The target is acyl-coenzyme A thioesterase THEM4 from Clostridia: MRQSNNRCFGCGDANPIGLHMQFQQDGDFLCSEVVVGSEYEGYQGVVHGGIVSTLLDEIMANHLYALGYTVMTAELQVRFIHPVPAGETIRLSSRIRTINRHNLYEAEAWATLPDGRVAARGQAKMLPLK

The starting binder is a nanobody, numbered sequentially along its chain: QVQLQESGGGLVQAGGSLRLSCAASGSIDPLDRNGWYRQAPGKEREQVAGIINGRILYYADSVKGRFTISRDNDTVYLQMNSLKPEDTAVYYCAANLGDENTGPGEYRYWGQGTQVTVSS

A model of the two together, with the target as the first chain:
Amino acid sequence: MRQSNNRCFGCGDANPIGLHMQFQQDGDFLCSEVVVGSEYEGYQGVVHGGIVSTLLDEIMANHLYALGYTVMTAELQVRFIHPVPAGETIRLSSRIRTINRHNLYEAEAWATLPDGRVAARGQAKMLPLK
Amino acid sequence: QVQLQESGGGLVQAGGSLRLSCAASGSIDPLDRNGWYRQAPGKEREQVAGIINGRILYYADSVKGRFTISRDNDTVYLQMNSLKPEDTAVYYCAANLGDENTGPGEYRYWGQGTQVTVSS
């Protein structure tokens, strides 16, 4: 069953405080370029780590959705490597790690700065919605 | 430490079929993720198919329904049916191991390529 929610915080068009992610396929990766404004800062000029975590979770979940799997995040791991500056374009990318026989799905994602450095890495375990 | 070698390329008439193979060596663990790419003269390299542990991840729209990626143990295949002149390219297989820091965006290991030429 597909859940359509235009008020999703990650990608919902109608959410006035949403991140409004839009996704593009790049081979077997899913990608999104996003600018996160100063309203989502932690320290001045730096995107809050929770927002970075949301971006990573959202692209991994949408990657599985694009493959036809409707899932919920059961476990999210995030490693913060470099600060993400507010107001700069960052590239989110996701790849699928595991599609197993017990419907456990695993993906990973990266937030990449304009200079090519990986600022954060996410890994998720996802379970299907019943 | 992984080495990939493609085979099965060649010249074929439009409407024909070819099966490409990609053999991997130098790895203790099975390859986790595999892809096939192609590069036509004067064009950028593009991914045509991807697979992880027997599950299809991707087909390019230009090859859907005509190409099939599969894997049998250490060998990855690309079955190419109903070939068209626009499928003419050098075909590369690509792979990642399961648990490594490969970074975003691309496969880590690449073969040398095999030429596929489709004549009309």
């Amino acid at each position: 069953m597909r859940q359509s929610n235009n008020r999703c915080f990650g990608c919902g068009d109608a959410n006035p405080i949403g991140l409004h992610m839009q996704f593009q396929q790049d081979g077997d990766f899913l990608c999104s370029e996003v600018v996160v404004g100063s309203e989502y800062e932690g320290y001045q000029g730096v995107v809050h780590g929770g927002i970075v975590s949301t971006l990573l979770d959202e692209i991994m979940a949408n990657h599985l959705y694009a493959l036809g799997y409707t899932v919920m995040t059961a476990e999210l791991q995030v490693r913060f490597i470099h600060p993400v500056p507010a107001g700069e374009t960052i590239r989110l990318s996701s790849r699928i790690r595991t599609i197993n026989r017990h419907n456990l799905y695993e993906a990973e994602a990266w937030a990449t700065l304009p200079d090519g450095r990986v600022a954060a890495r996410g890994q998720a375990k996802m379970l299907p919605l019943k | 430490q992984v080495q990939l070698q493609e085979s099965g390329g060649g010249l074929v008439q439009a409407g024909g079929s070819l099966r490409l193979s990609c053999a991997a060596s130098g790895s203790i663990d099975p390859l986790d993720r595999n892809g096939w790419y192609r590069q036509a003269p004067g064009k950028e390299r593009e991914q045509v198919a991807g697979i992880i542990n027997g599950r299809i991840l991707y087909y390019a729209d230009s090859v859907k329904g005509r190409f099939t990626i599969s894997r049998d143990n250490d060998t990855v295949y690309l079955q190419m049916n109903s070939l068209k002149p626009e499928d003419t390219a050098v075909y590369y297989c690509a792979a990642n191991l399961g648990d490594e820091n490969t970074g975003p965006g691309e496969y880590r290991y690449w073969g040398q390529g095999t030429q596929v030429t489709v004549s009309s």

All structures and outcomes here come from a prediction model rather than from measurement, so real binding may differ.

## Positions 102 and 103

What do Thr102Ile and Gly103Leu do in the binder's CDR3 loop? Predicted affinity is far lower, and the model cannot place the binder reliably. Thr102 hydrogen-bonds to target Arg95, which isoleucine's side chain cannot do, and leucine adds bulk where Gly103 grazes target Trp110. Either replacement could be responsible.

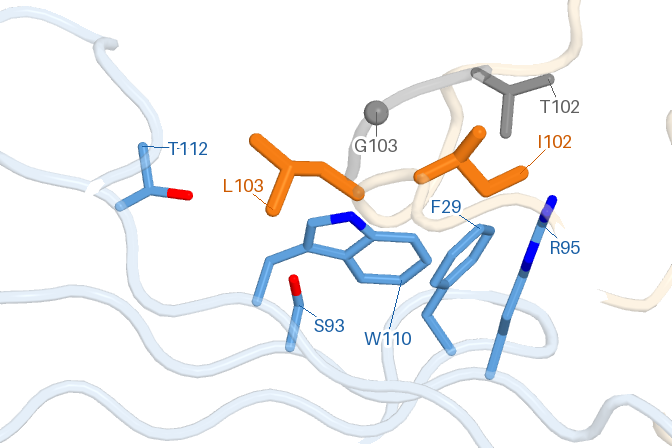
Thr102Ile and Gly103Leu near target Arg95 and Trp110, with old side chains gray, new ones orange and target residues blue, as in all the close-ups. Throughout, dashed lines are the polar contacts of just the one model drawn; the discussion ignores those that don't recur across predictions.

## Positions 33, 97 and 99

How does the binder fare with Arg33Glu, Leu97Gly and Asp99Val? It is predicted to bind much more weakly, with no dependable pose. Arg33, in CDR1, forms a salt bridge with target Asp28, packs on target Arg95 despite their like charges, and hydrogen-bonds to the target's Ile96 backbone. Glutamate may repel Asp28. The two CDR3 residues make little contact, but this step cannot clear them.

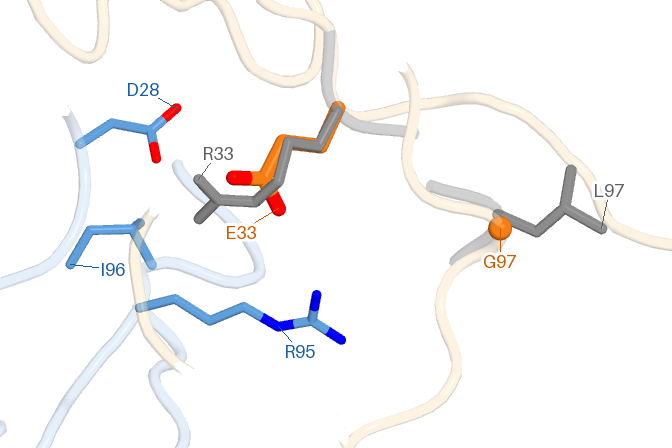
Arg33Glu and Leu97Gly, shown with target Asp28, Arg95 and Ile96.

## Position 101

Does Asn101Ser in CDR3 make a difference? Predicted affinity is about the same, so the baseline, the best design so far, stays. Asparagine only brushes target Arg121, whereas serine hydrogen-bonds to it, evidently without a clear benefit.

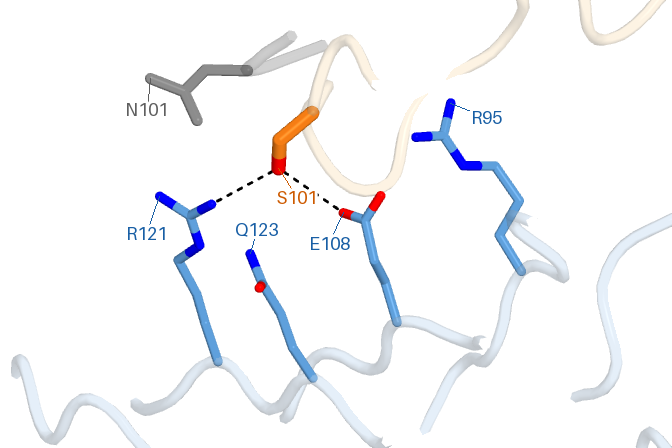
Asn101Ser near target Arg95, Glu108 and Arg121.

## Position 52

What follows from Ile52Glu in CDR2? The binder is predicted to bind far more weakly, and its placement becomes uncertain. Ile52 packs against target Arg97. An opposite charge looks attractive there, but arginine also has a hydrocarbon stem, and this spot probably needs nonpolar packing.

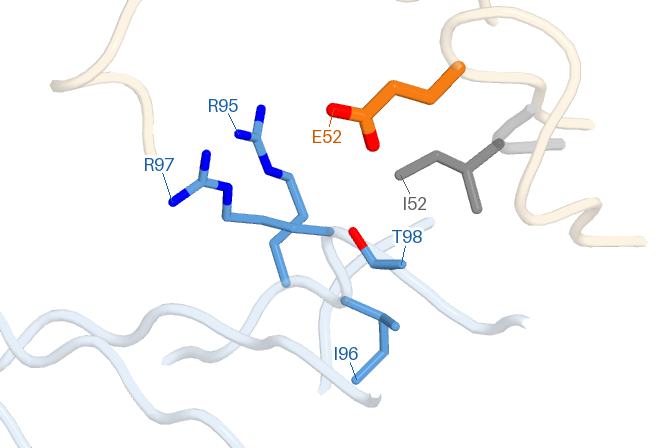
Ile52Glu beside target Ile96, Arg97 and Thr98.

## Positions 33 and 58

What happens with Arg33Trp and Tyr58His together? Predicted affinity is much lower, with no reliable pose. Tryptophan cannot reproduce Arg33's salt bridge with target Asp28. Histidine offers a smaller, more polar ring where CDR2's Tyr58 rests on target Gln25, Gly27 and Asp28. The two effects cannot be separated.

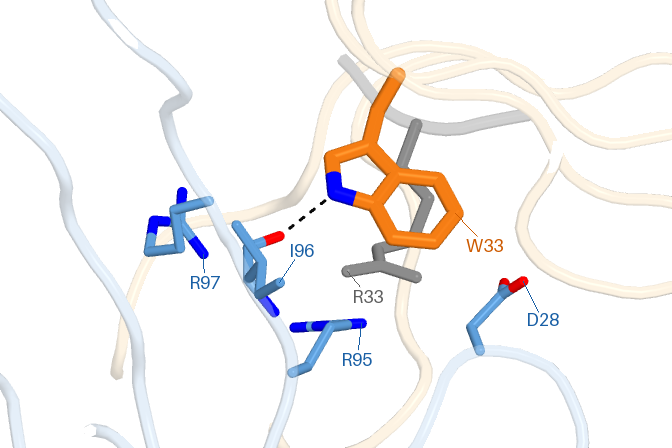
Arg33Trp with target Asp28, Arg95, Ile96 and Arg97.

## Position 99

How does Asp99Leu in CDR3 compare? The variant is predicted to bind about as tightly as the baseline and is not kept. Both side chains merely graze target Arg97, suggesting that the aspartate's charge contributes little.

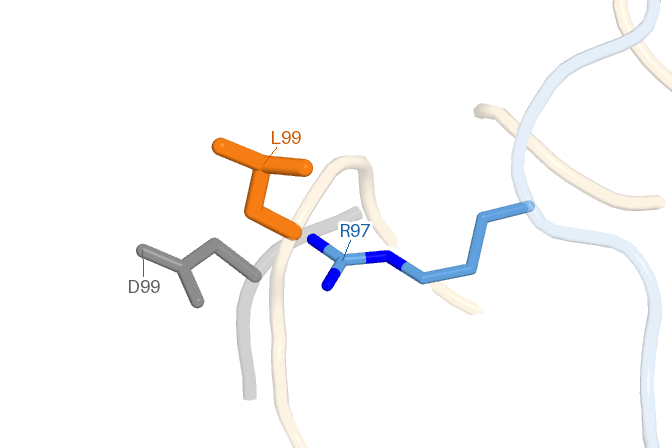
Asp99Leu next to target Arg97.

## Position 58

What is the effect of Tyr58Leu alone? Predicted affinity is far lower, and the model finds no convincing pose. Leucine is hydrophobic but lacks tyrosine's flat ring and hydroxyl. The target's Gly27 has no side chain, so the exposed backbone there may suit a broad aromatic face.

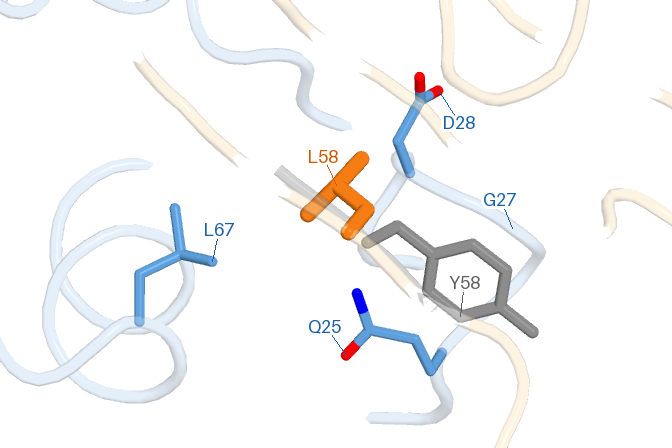
Tyr58Leu near target Gln25, Gly27 and Asp28.

## Position 33

Where does Arg33Ile leave the binder? It is predicted to bind more weakly. Isoleucine makes no lasting contact, giving up arginine's links to target Asp28, Arg95 and Ile96. Binder Leu57 also loses its packing on target Ile96, and binder Thr102 its hydrogen bond to target Arg95, so Arg33 may help seat the other loops.

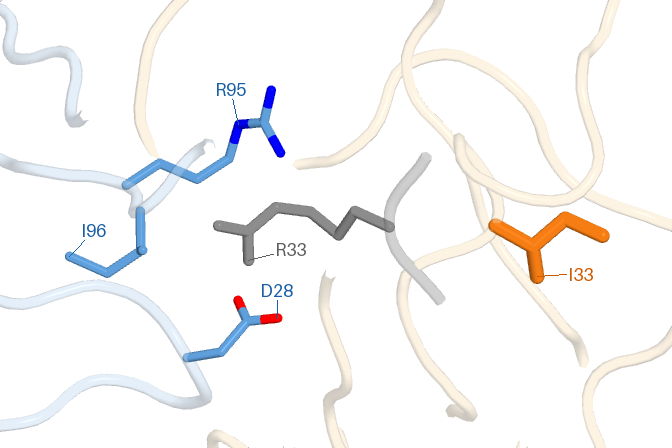
Arg33Ile facing target Asp28, Arg95 and Ile96.

## Positions 58 and 100

What comes of pairing Tyr58Asn with Glu100Arg? Predicted affinity is much lower, and no pose is trustworthy. Asparagine removes the ring lying on target residues Gln25, Gly27 and Asp28. In CDR3, arginine brings a like charge to where Glu100 lightly touches target Arg95. Both are plausible causes.

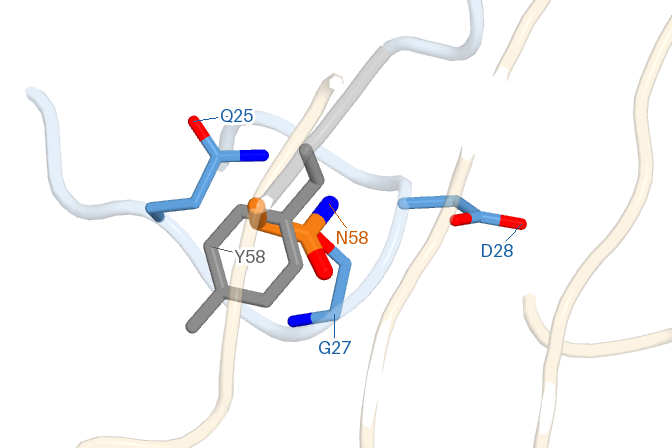
Tyr58Asn with target Gln25, Gly27 and Asp28.

## Position 98

What does Gly98Arg do in CDR3? This variant is predicted to bind more tightly and becomes the baseline. Glycine's backbone hydrogen bond to target Arg97 gives way to two positive side chains lying close together, so the contacts do not explain the gain.

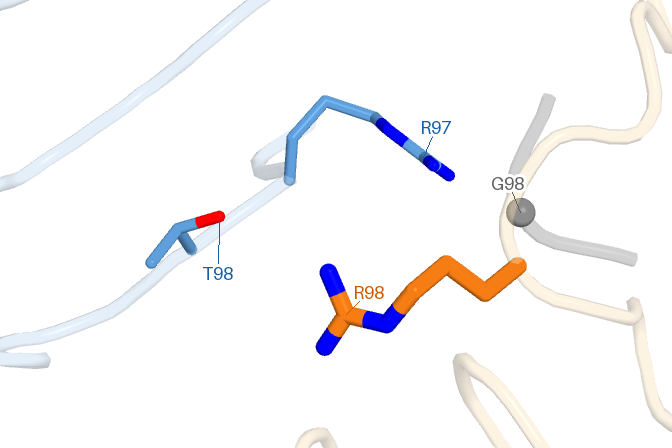
Gly98Arg beside target Arg97 and Thr98.

## Positions 58, 99 and 102

How do Tyr58Asp, Asp99Gly and Thr102Ser fare on this baseline? Together they give far lower predicted affinity and an unresolved pose. Aspartate replaces the ring packed on target Gly27 and Asp28 with a charge that Asp28 could repel. Asp99 has no steady contact, and serine could in principle keep Thr102's hydrogen bond to target Arg95. Position 58 is the likeliest cause, though it is not isolated.

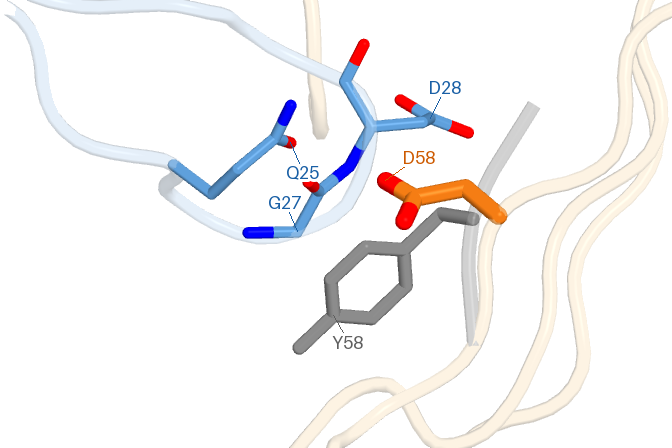
Tyr58Asp near target Gln25, Gly27 and Asp28.

## Positions 52 and 104

What about Ile52Pro with Pro104Val? The binder is predicted to bind much more weakly and has no credible placement. Ile52 now packs on target Arg97 and Ile99, while CDR3's Pro104 packs on target Trp110 and Val118. Adding one proline and removing another could reshape either loop as well as disturbing these contacts.

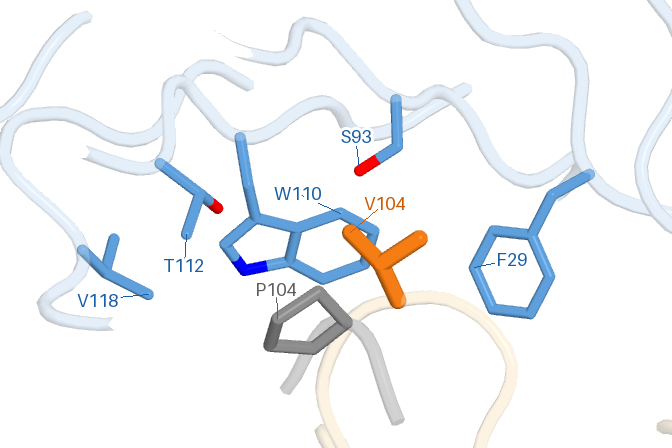
Pro104Val near target Phe29, Trp110 and Val118.

## Position 33 revisited

What does Arg33Glu do by itself? Predicted affinity is far lower, again without a reliable pose. In this baseline, Arg33 packs on target Arg95 and hydrogen-bonds to the target's Ile96 backbone. Glutamate might seem a better partner for Arg95, but it cannot donate that hydrogen bond and may be repelled by target Asp28.

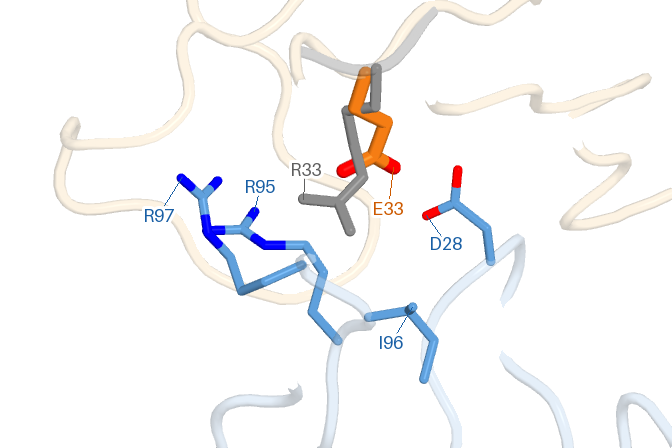
Arg33Glu among target Asp28, Arg95, Ile96 and Arg97.

## Positions 52, 101 and 105

What results from Ile52Leu, Asn101Ser and Gly105Asn? Predicted affinity is higher, and all three enter the baseline. Leu52 keeps the packing on target Arg97 and Ile99 and adds Ile96. Ser101 hydrogen-bonds to target Arg121. In CDR3, where Gly105 only skims target Phe29 and Arg95, asparagine packs on Phe29 and hydrogen-bonds to target Asp26 and Ser93.

Elsewhere, binder Arg55 gains a hydrogen bond to target Tyr69 and the binder's Arg98 backbone gains one to target Arg97, while binder Leu57 leaves target Ile96. Since Asn101Ser alone changed little earlier, the other two replacements are likelier sources of the gain.

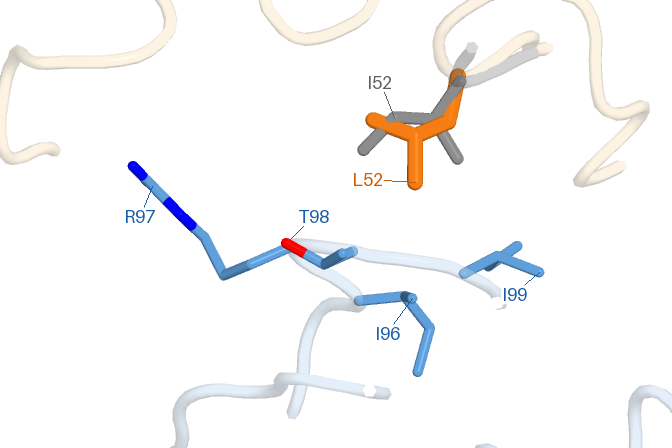
Ile52Leu against target Ile96, Arg97 and Ile99.

## Positions 98 and 104

How does the binder respond to Arg98Asn and Pro104Val? It is predicted to bind more tightly, and both are carried forward. Locally, contact is lost: Asn98 drops the backbone hydrogen bond to target Arg97, and Val104 only brushes target Phe29, whereas proline packs on target Trp110 and Val118.

The pose shifts, however. Binder Leu57, Tyr58 and Leu97 gain packing on target Ile96, Gln25 and Phe29, respectively. Binder Arg33 and Leu52 stop packing on target Arg95 and Ile99, and binder Arg55 loses its bond to target Tyr69. The new seating may explain the gain, and it suggests that Pro104Val's earlier result depended on Ile52Pro or on that baseline.

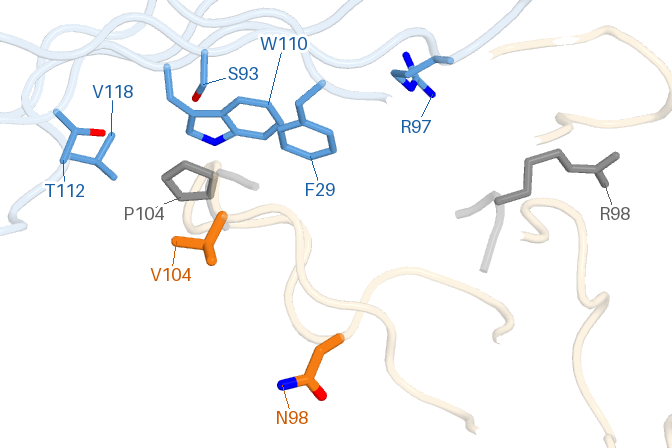
Pro104Val and Arg98Asn with target Phe29, Arg97, Trp110 and Val118.

## Positions 33, 58 and 105

What is the outcome of Arg33Lys, Tyr58Asp and Asn105Trp? Predicted affinity is much lower, leaving the pose in doubt. All three original residues contact target Asp28. Lysine keeps Arg33's charge but may not span Asp28 and the target's Ile96 backbone, and aspartate removes Tyr58's ring. Tryptophan is unlikely to preserve Asn105's hydrogen bonds, now to Asp28 and the target's Asp26 backbone. No single cause can be assigned.

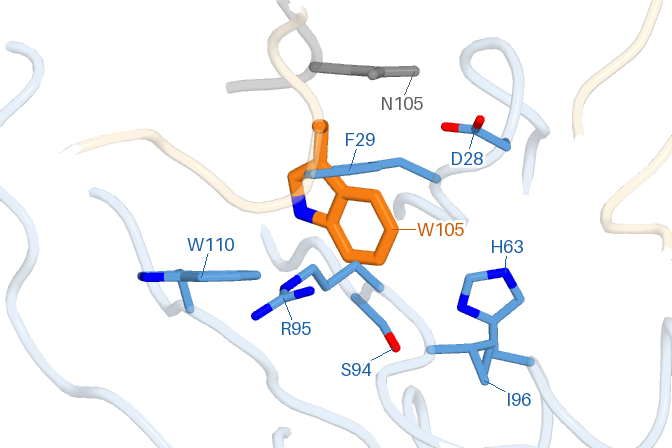
Asn105Trp near target Asp28, Phe29 and Arg95.

## Positions 55, 56 and 103

And what of Arg55Lys, Ile56Arg and Gly103Asn? This variant is predicted to bind far more weakly, with no settled pose, so the baseline stands. In CDR2, Arg55 packs on target Ile99, and Ile56 grazes target Leu67 and Ile99, a nonpolar patch that may not welcome more charge. Gly103's backbone hydrogen-bonds to target Ser93, and a side chain could disrupt that approach. Any of the three may matter.

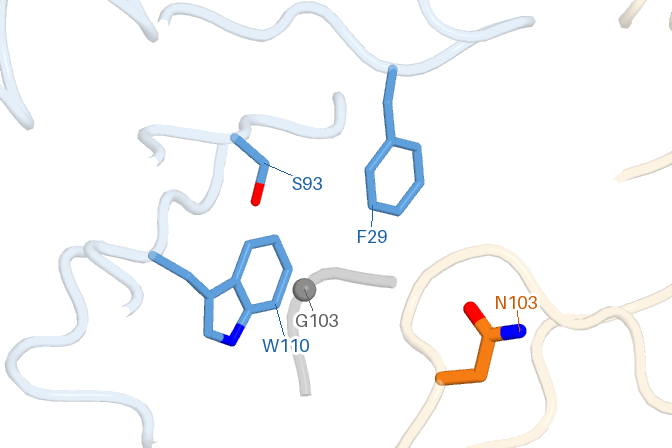
Gly103Asn near target Phe29, Ser93 and Trp110.

## The design and its interface

The best design differs from the start by Ile52Leu, Gly98Asn, Asn101Ser, Pro104Val and Gly105Asn. Its predicted affinity is far higher, and its interface is modelled with confidence.

Its sequence is: QVQLQESGGGLVQAGGSLRLSCAASGSIDPLDRNGWYRQAPGKEREQVAGILNGRILYYADSVKGRFTISRDNDTVYLQMNSLKPEDTAVYYCAANLNDESTGVNEYRYWGQGTQVTVSS

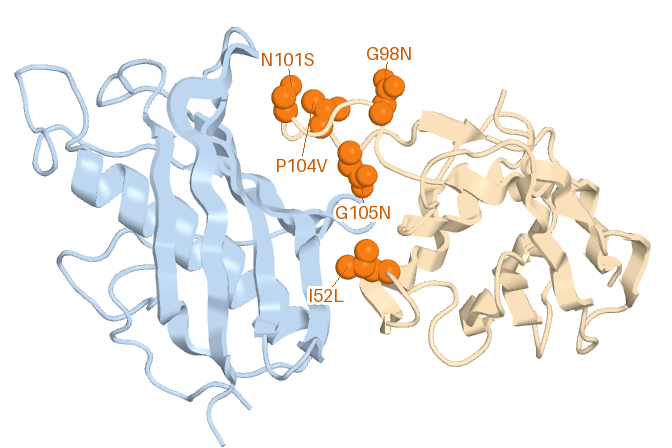
The final complex, with the target pale blue, the binder pale orange and side chains that differ from the start as orange spheres.

The predictions favor a binder that surrounds the target's Asp28 loop. Binder Arg33 supplies a salt bridge, framework Gln47 and CDR3's Asn105 and Tyr107 supply hydrogen bonds, and Leu57 and Tyr58 supply packing. Arginine at 33 and tyrosine at 58 have the strongest support, since every design replacing either has lower predicted affinity.

Along the target strand from Arg95 to Ile99, the predictions favor nonpolar packing from binder Leu52, Leu57 and Leu97, with Arg55 resting on target Ile99. Binder Glu100 adds a salt bridge to target Arg95, and the backbone of binder Ser101 and Gly103 bonds to target Trp110 and Ser93, respectively. Binder positions 99 and 101 tolerate some change.

The predictions argue against glutamate at binder positions 33 or 52, even with target arginines nearby, and against losing the ring at 58. Side chains larger than glycine at 103 and a bulky one at 105 also look risky, though they appear only alongside other replacements.